The target is MftB, a mycofactocin biosynthesis chaperone from Pedobacter, though the sequence may cover only one domain. The site spans a helical face, neighboring strands and a loop, and the binder is a nanobody, numbered sequentially rather than by an antibody scheme. All structures and binding outcomes here come from computation, not measurement.

Target: MSLYPIAVVYEDVTYHFQVSEYPHYDELRCKFNVYYCGELVATFTPGKDHILHLCKKYGNVKDQLLDLVAEQIEKLYRYGFFLQ

Starting nanobody: QVQLVESGGGLVQAGGSLRLSCAASGRTSSIFLVGWFRQAPGKEREIVGAIRWSGFSTYYADSVRGRVTISRDYAQNTVYLQMNSLKPEDTAVYYCAAIASRSGRTLFRPEDYDYWGQGTQVTVSS

Here is the predicted structure of the unmutated complex.
């Protein structure tokens, strides 16, 4: 399981997340786990539209901030609009 | 709980340009994606493109790729559709629409969009 850092800027503040990939994802387990300050805060999986969709939210991290994290994952994995 | 209002439509000559605006109000923080759709007479509503509400990623349908740009003004909660090199076949009613759910939805299907504007007419003359 790879764990790597992702940083995003929201309202002029830099937030640092760590992300892991679950390589055997299915209907019960989503592909990406997102951690903030050591705590699991969200999981994402790619949809047919090439965009990461939220599977489950565990914390109170703002949806807009999680959207930015998902976009960065899409960029790194060439998902979403970055397939073009 | 989200209201969308399109503006900027009108009559333009072929080869010209037009910028449409989609002003969002209400619970705009709930928005995940905004898509632009168009519907020509006698045809089904089709996607033109989409933008992530929080972020920079955009999608464009093949029929308009290279001729349109979607952007957002974060301060005014407005999404723009800039259309260049317009053709008579671009004549349609253009709609903006928003997805608020972050799961179980796709950007391509009109039925997956939760909120819709009333539409703005674009007419491209020869």
């Amino acid at each position: 399981m790879s764990l790597y850092p992702i940083a995003v800027v929201y309202e002029d503040v830099t937030y640092h997340f760590q992300v892991s990939e679950y390589p055997h994802y299915d209907e019960l387990r989503c592909k990406f786990n997102v951690y903030y300050c050591g705590e699991l805060v969200a999981t994402f999986t790619p949809g047919k539209d090439h965009i990461l969709h939220l599977c489950k939210k565990y914390g109170n991290v703002k949806d807009q901030l999680l959207d930015l994290v998902a976009e960065q994952i899409e960029k790194l994995y060439r998902y979403g609009f970055f397939l073009q | 709980q989200v209201q969308l209002v399109e503006s900027g439509g009108g009559l333009v000559q072929a080869g010209g340009s037009l910028r449409l605006s989609c002003a969002a109000s209400g619970r705009t923080s709930s928005i995940f994606l905004v898509g632009w759709f168009r519907q020509a007479p006698g045809k089904e509503r089709e996607i033109v493109g989409a933008i992530r509400w929080s972020g920079f990623s955009t999608y464009y349908a093949d029929s308009v790729r290279g001729r349109v740009t979607i952007s957002r003004d974060y301060a005014q909660n407005t999404v723009y559709l800039q259309m260049n090199s317009l053709k008579p076949e671009d004549t349609a009613v253009y709609y903006c629409a928003a997805i608020a759910s972050r799961s179980g939805r796709t950007l391509f299907r009109p039925e997956d969009y939760d909120y819709w504007g009333q539409g703005t007419q674009v007419t491209v003359s020869s």

The target's helix presents acidic Asp63, Asp67, Glu71 and Glu74, while its strand and loop region offers Asp49, Ile51, His53 and Leu54. The binder's CDR2 lies against the helix, CDR3 reaches both regions, and CDR1 touches Ile51 and Asp67. The starting nanobody is the first running best.

## Mutant 1: T58I and R102M

The binder's Thr58, in CDR2, grazes the target's Phe81. Arg102, in CDR3, salt-bridges to Asp67, packs on Asp63 and pairs its backbone with Leu54. Replacing both gives a large predicted loss, with no reliable pose. Removing a positive charge from an acidic patch is the likelier cause, though the mutations are not separated.

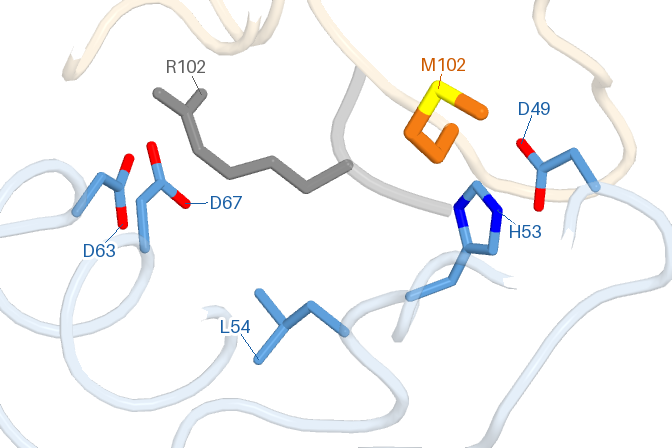
R102M overlaid on the earlier pose near Leu54, Asp63 and Asp67, with the old side chain gray, the new one orange and target residues blue. The close-ups each come from a single predicted structure, whose polar contacts are dashed; a bond that most other predictions lack is treated as absent in the text.

## Mutant 2: G104R and L107S

In CDR3, Gly104 has no steady contact, while Leu107 packs on the target's Asp49 and Ile51 and hydrogen-bonds to Asp49 through its backbone. The result is a predicted gain, and this becomes the running best.

The pose shifts. Arg104 pairs its backbone with the target's Leu54 and packs on Cys55, while Ser107 adds a side-chain hydrogen bond to Asp49. A hydroxyl plausibly suits that carboxylate better than leucine does, but either mutation could be responsible.

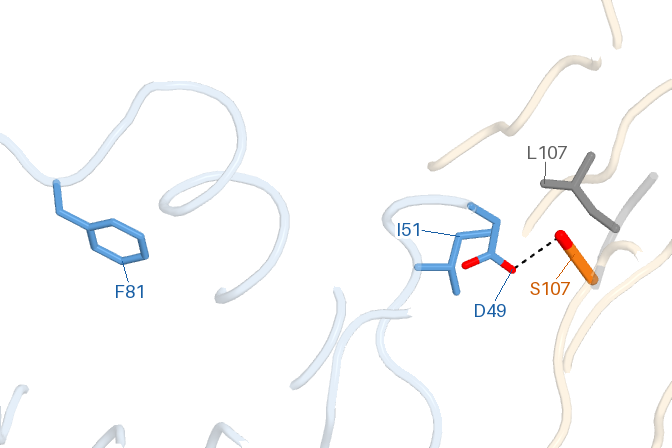
L107S with the target's Asp49, Ile51 and Phe81.

## Mutant 3: S54V and S103D

The binder's Ser54, in CDR2, only brushes Asp67, Leu68 and Glu71, and Ser103, in CDR3, sits loosely by the target's Leu54 and Cys55. A predicted gain follows, and both mutations carry forward.

Val54 packs on the target's Gln64 and Leu68, probably covering nonpolar surface that serine left open, whereas Asp103 makes little contact. The pose moves again: the binder's Tyr59 reaches Ile51 and Glu74, and Arg102 takes back the Leu54 backbone pairing from Arg104.

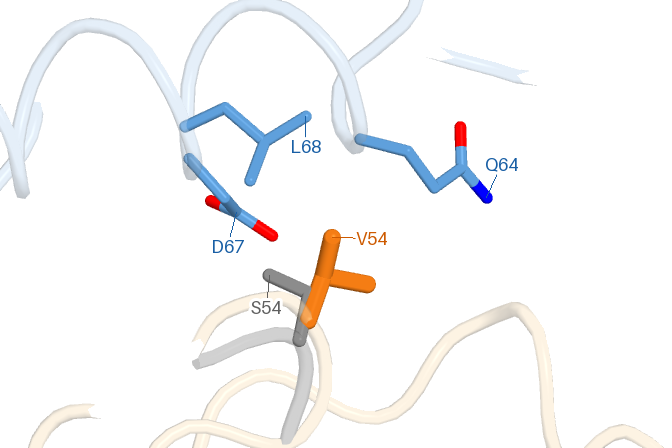
S54V beside the target's Gln64, Asp67 and Leu68.

## Mutant 4: S29D and F56G

Ser29 in CDR1 and Phe56 in CDR2 hydrogen-bond through their backbones to the target's Gln64 and Glu71, respectively. This pair brings a predicted gain and makes the new running best.

Asp29 keeps its bond, while Gly56 hardly reaches Glu71. The contacts do not explain the improvement, although glycine might ease the CDR2 turn.

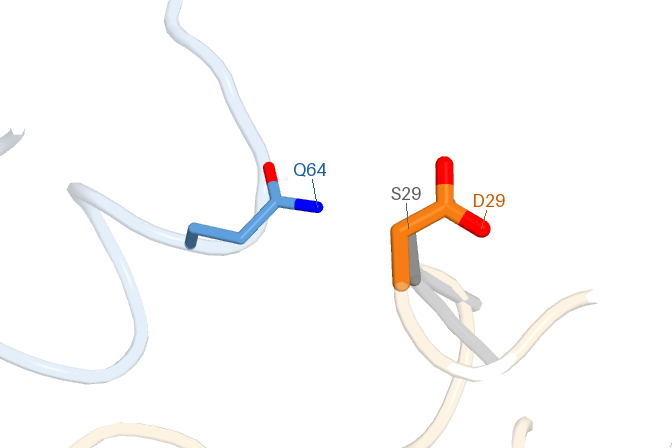
S29D next to the target's Gln64.

## Mutant 5: G55L and S107H

The binder's Gly55 skims the target's Leu68 and Glu71, and Ser107 bonds to Asp49 through backbone and side chain. The predicted loss is large, so neither mutation is kept.

Leu55 packs on Leu68 and Glu71, and His107 keeps the Asp49 bonds while reaching Ile51 and Phe81. However, the binder's Ser57 loses its backbone bond and packing with Glu71, and Arg52 its bond to the target's Leu52 backbone. The added bulk may displace CDR2.

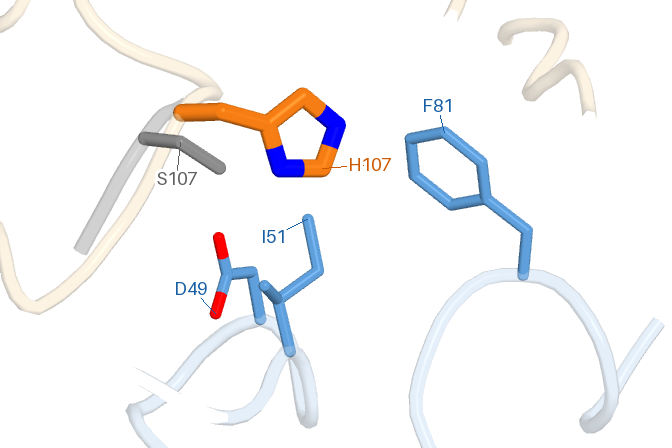
S107H with the target's Asp49, Ile51 and Phe81.

## Mutant 6: T106V and F108L

In CDR3, Thr106 lies lightly against the target's Asp49 and His53, and Phe108 packs on Lys48 and Asp49. Together the mutations produce a large predicted loss.

In a shifted pose, Val106 packs on Ile51, Leu108 has no steady partner, and Arg102 loses its pairing with the target's Leu54. The aromatic ring may help hold CDR3 against the target's loop.

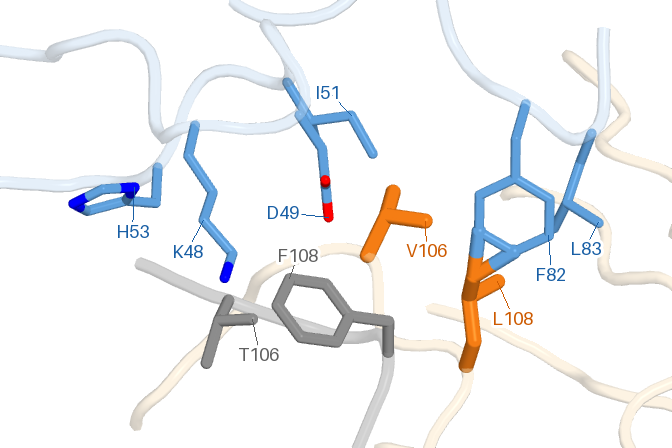
F108L and T106V near the target's Lys48, Asp49, Ile51 and His53.

## Mutant 7: I31T and T106M

Both residues are peripheral: Ile31 in CDR1 just reaches the target's Asp67, and Thr106 grazes Asp49 and His53. The mutant shows a large predicted loss and finds no dependable pose. Such light contacts cannot account for that, so these residues may matter for loop shape.

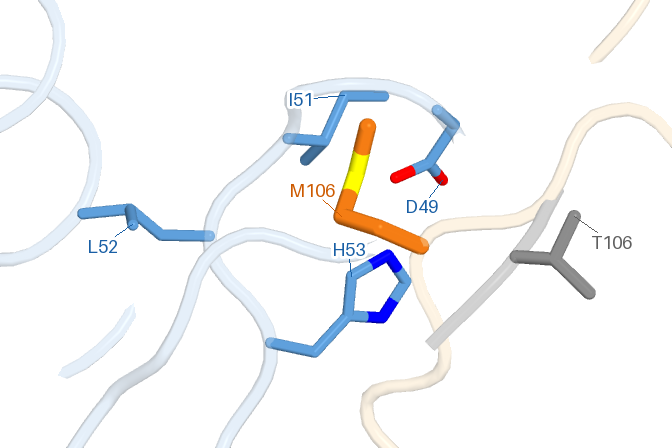
T106M overlaid on the earlier pose, near the target's Asp49, Ile51 and His53.

## Mutant 8: R102Y and T106S

Arg102 holds the target's Asp67 by a salt bridge, packs on Asp63 and pairs with the Leu54 backbone, while Thr106 is marginal. Here the outcome is a predicted loss.

Tyr102 packs broadly on the target's Phe44, Leu54, Asp63 and Leu66 and hydrogen-bonds to Asp67, while Ser106 stays marginal. The binder's Arg52 picks up a salt bridge to Asp67. Even so, aromatic packing apparently fails to replace arginine's charge and backbone pairing, although T106S may contribute.

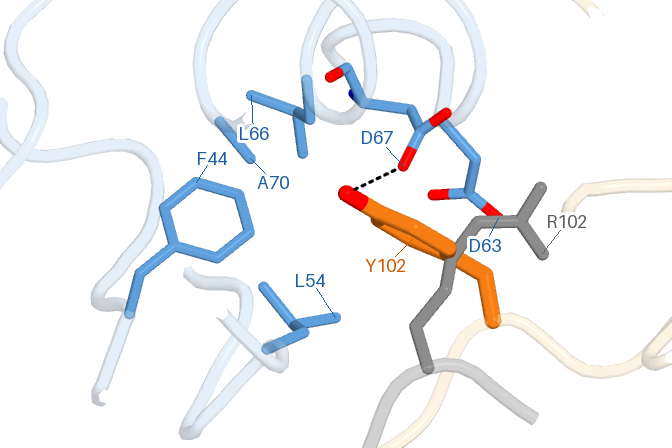
R102Y among the target's Phe44, Leu54, Asp63, Leu66 and Asp67.

## Mutant 9: L33Y and R105L

Leu33 in CDR1 brushes the target's Ile51. Arg105 in CDR3 packs on Thr45 and uses its backbone to bond with Lys48 and His53. A large predicted loss results.

Tyr33 makes only glancing contact, and Leu105 merely packs on His53. As the pose shifts, the binder's Arg52 and Arg102 also lose their bonds to the target's backbone, suggesting that the disturbance spreads across the interface.

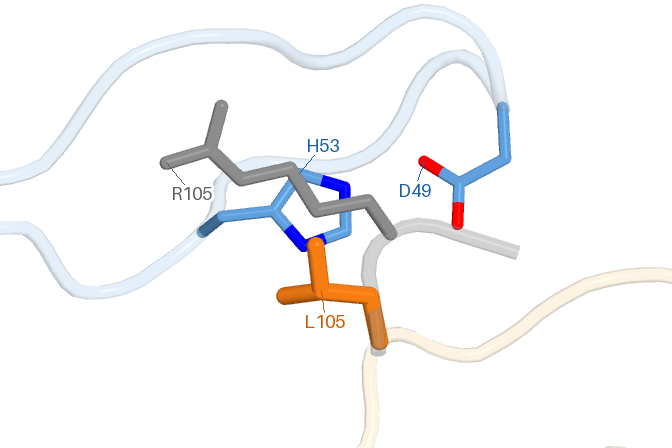
R105L near the target's Asp49 and His53, with the earlier binder overlaid on the new pose.

## Mutant 10: R52K and S107F

Arg52 in CDR2 bonds to the backbones of the target's Leu52 and Asp67, packs on Glu71 and salt-bridges to Glu74. Ser107 bonds to Asp49. Changing them leads to a large predicted loss.

Lys52 preserves the salt bridge and packing but neither backbone bond, probably because an amine cannot span partners as a guanidinium does. Phe107 packs on Asp49, Ile51 and Leu83 but gives up the side-chain bond. Like histidine, it may be too bulky here.

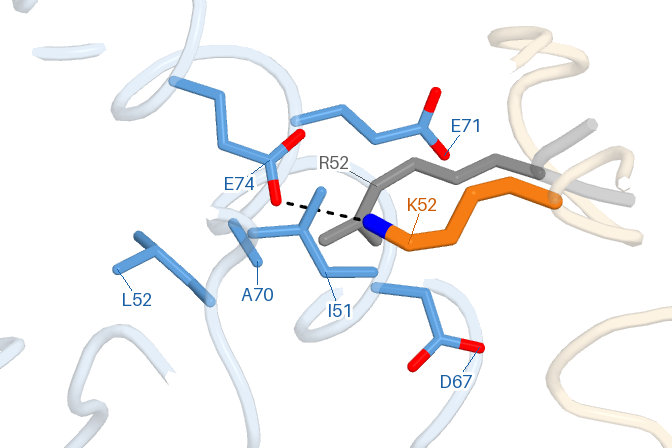
R52K with the target's Leu52, Asp67, Glu71 and Glu74.

## Mutant 11: R52I and F108K

Arg52 links the target's strand and helix, and Phe108 rests on Lys48 and Asp49. This mutant also registers a large predicted loss.

Ile52 packs on Glu71 and Phe81 but offers no side-chain polar bonds, and Lys108 finds no steady contact despite the nearby Asp49. The pose shifts, and the binder's Tyr59 leaves Ile51 and Glu74. Losing anchors in both CDR2 and CDR3 is the likely explanation.

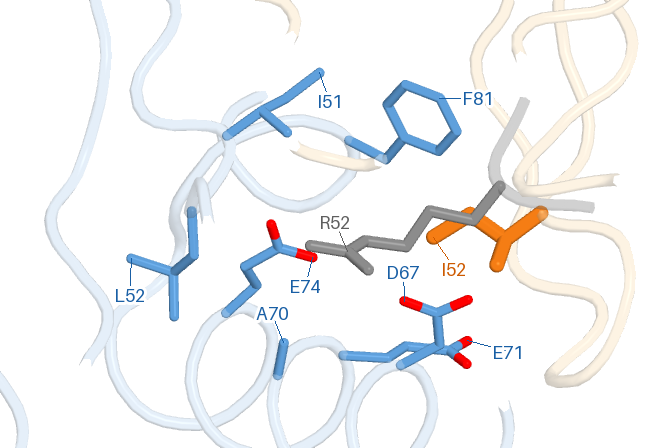
R52I near the target's Leu52, Glu71, Glu74 and Phe81.

## Mutant 12: V54D and S57R

In CDR2, Val54 packs on the target's Gln64, Asp67 and Leu68, while Ser57 bonds to Glu71 through backbone and hydroxyl. The prediction is a large loss, with no trustworthy pose. Aspartate would put a negative charge beside Asp67 and nonpolar Leu68, and arginine may not fit where serine sits, however acidic the helix.

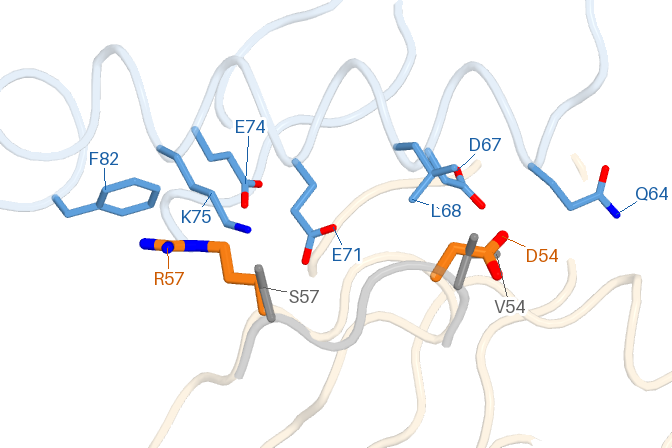
S57R and V54D overlaid on the earlier pose, by the target's Asp67, Leu68 and Glu71.

## Mutant 13: G55R and F108L

The binder's Gly55 sits lightly by the target's Leu68 and Glu71, and Phe108 packs on Lys48 and Asp49. Their replacement gives a large predicted loss.

Leu108 retains that packing this time, and Arg55 packs on Leu68 and Glu71 without a salt bridge. As with G55L, the binder's Ser57 loses its backbone bond to Glu71, which suggests that a side chain at position 55 distorts the turn.

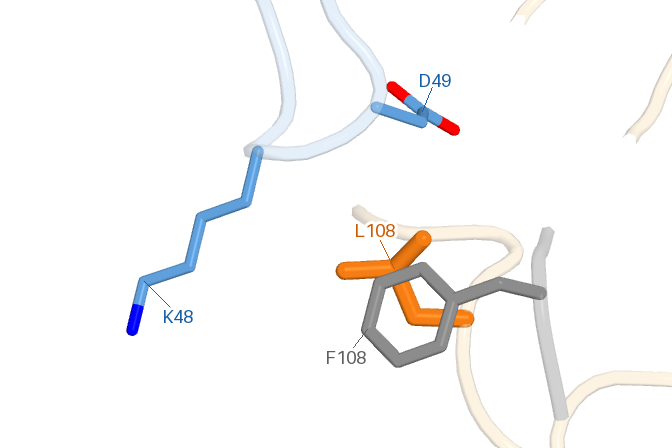
F108L beside the target's Lys48 and Asp49.

## Mutant 14: R105L and T106H

Arg105 contacts the target's Thr45, Lys48 and His53, while its neighbor Thr106 grazes Asp49 and His53. The pair comes out as a predicted loss.

Leu105 keeps the Lys48 backbone pairing and packs on Gly47 and His53, and His106 packs on Lys48. Both R105L mutants lose the Thr45 packing and the His53 hydrogen bond, so arginine may seat this stretch of CDR3 better.

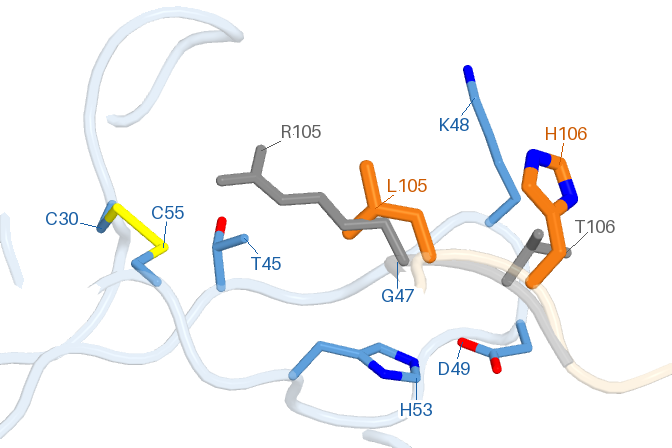
R105L and T106H around the target's Thr45, Gly47, Lys48 and His53.

## Mutant 15: S57A and R102G

Ser57 hydrogen-bonds to the target's Glu71, and Arg102 engages Leu54, Asp63 and Asp67. Trimming both causes a large predicted loss.

Ala57 keeps its backbone bond and packing but lacks the hydroxyl. Gly102 has no steady contact, and the binder's Arg105 loses its bond to His53. Removing these partners for the acidic helix, and perhaps loosening CDR3, probably explains the result.

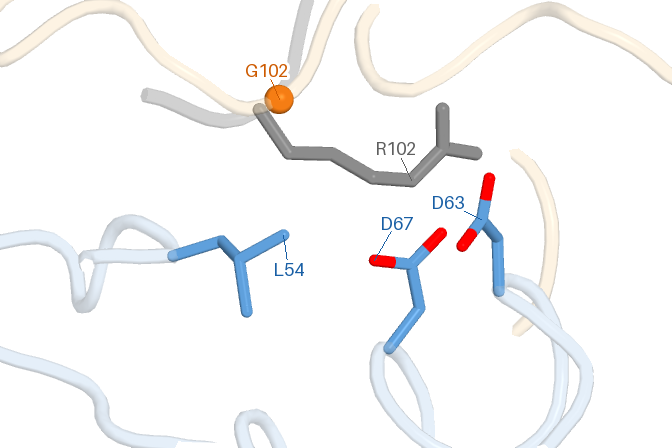
R102G with the target's Leu54, Asp63 and Asp67.

## Mutant 16: L33V and F108L

Leu33 makes slight contact with the target's Ile51, and Phe108 lies on Lys48 and Asp49. These conservative mutations yield a predicted loss.

Val33 only skims Phe81, Leu108 only skims Asp49, and the binder's Tyr59 loses Ile51 and Glu74. Every F108L mutant so far has fared worse, which hints at a preference for the ring, though each carries another mutation.

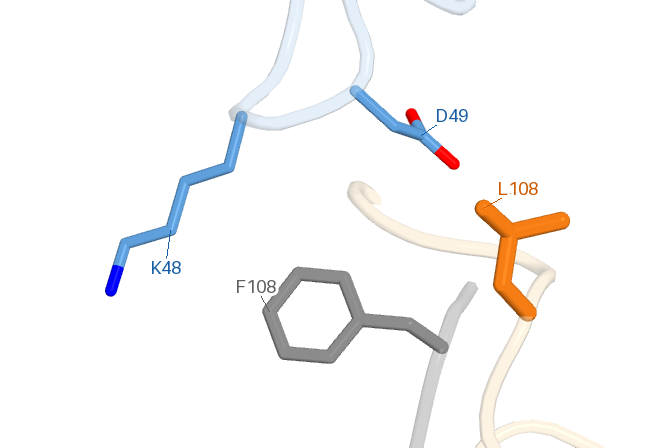
F108L near the target's Lys48 and Asp49.

## Mutant 17: F32I and G55V

Phe32 in CDR1 rests loosely near the target's Ile51, Leu52, His53 and Asp67, and Gly55 near Leu68 and Glu71. The predicted loss is large, and no convincing pose emerges. Valine joins leucine and arginine in faring poorly at position 55, consistent with a need for glycine, although F32I may share the blame.

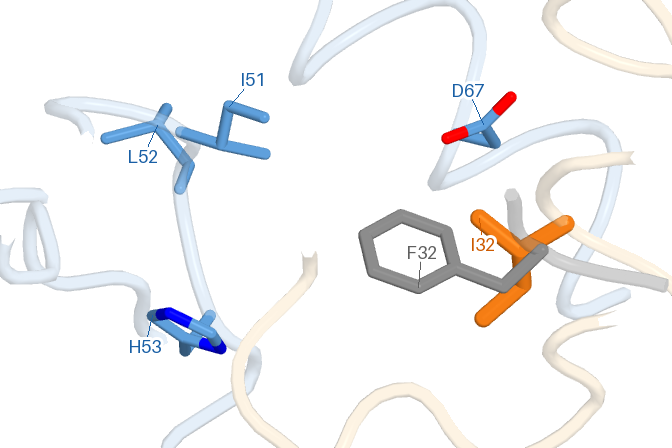
F32I by the target's Ile51, Leu52, His53 and Asp67.

## Mutant 18: D29N and L33P

In CDR1, Asp29 bonds through its backbone to the target's Gln64, and Leu33 brushes Ile51. A large predicted loss follows, without a credible pose. Asparagine could make the same backbone bond, as serine did, so suspicion falls on proline, which removes a backbone NH and restricts the chain.

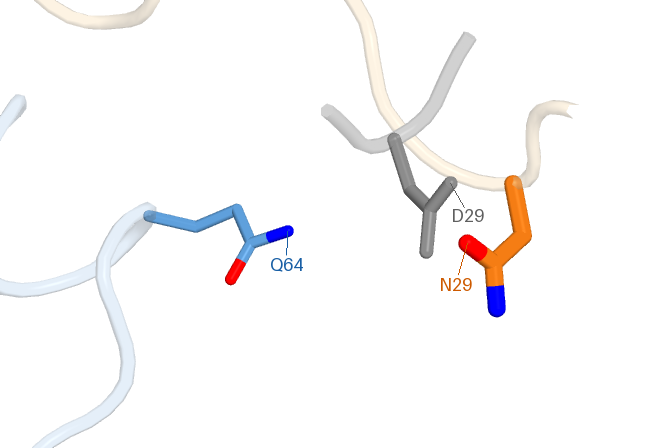
D29N overlaid on the earlier pose, beside the target's Gln64.

## What this target wants

The best design overall is mutant 4, a large predicted gain over the start with a confidently modelled interface. It carries S29D, S54V, F56G, S103D, G104R and L107S.

Final nanobody: QVQLVESGGGLVQAGGSLRLSCAASGRTDSIFLVGWFRQAPGKEREIVGAIRWVGGSTYYADSVRGRVTISRDYAQNTVYLQMNSLKPEDTAVYYCAAIASRDRRTSFRPEDYDYWGQGTQVTVSS

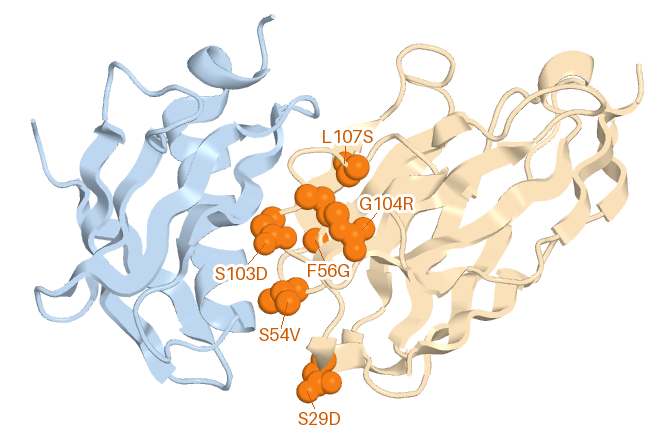
The whole final complex, target pale blue and binder pale orange, with side chains that differ from the start as orange spheres.

Since mutations always came in pairs, single-position preferences are inferences. The predictions favor arginine at binder positions 52 and 102, where it combines a salt bridge to the acidic helix with hydrogen bonding to the target's backbone. Along that helix they favor a small hydrophobe at 54 against Leu68, serine at 57 for Glu71, and Tyr59 spanning Ile51 and Glu74, with the backbone of residue 29 meeting Gln64. At the target's strand and loop, they favor Arg105 by Thr45, Lys48 and His53, a small hydroxyl at 107 for Asp49, and phenylalanine at 108 over Lys48 and Asp49.

They disfavor replacing the binder's Gly55, putting an acid at 54 or a ring at 107, and changing Leu33 or Thr106, despite their light contacts. Extra packing that costs the existing hydrogen bonds is consistently a poor trade in these models.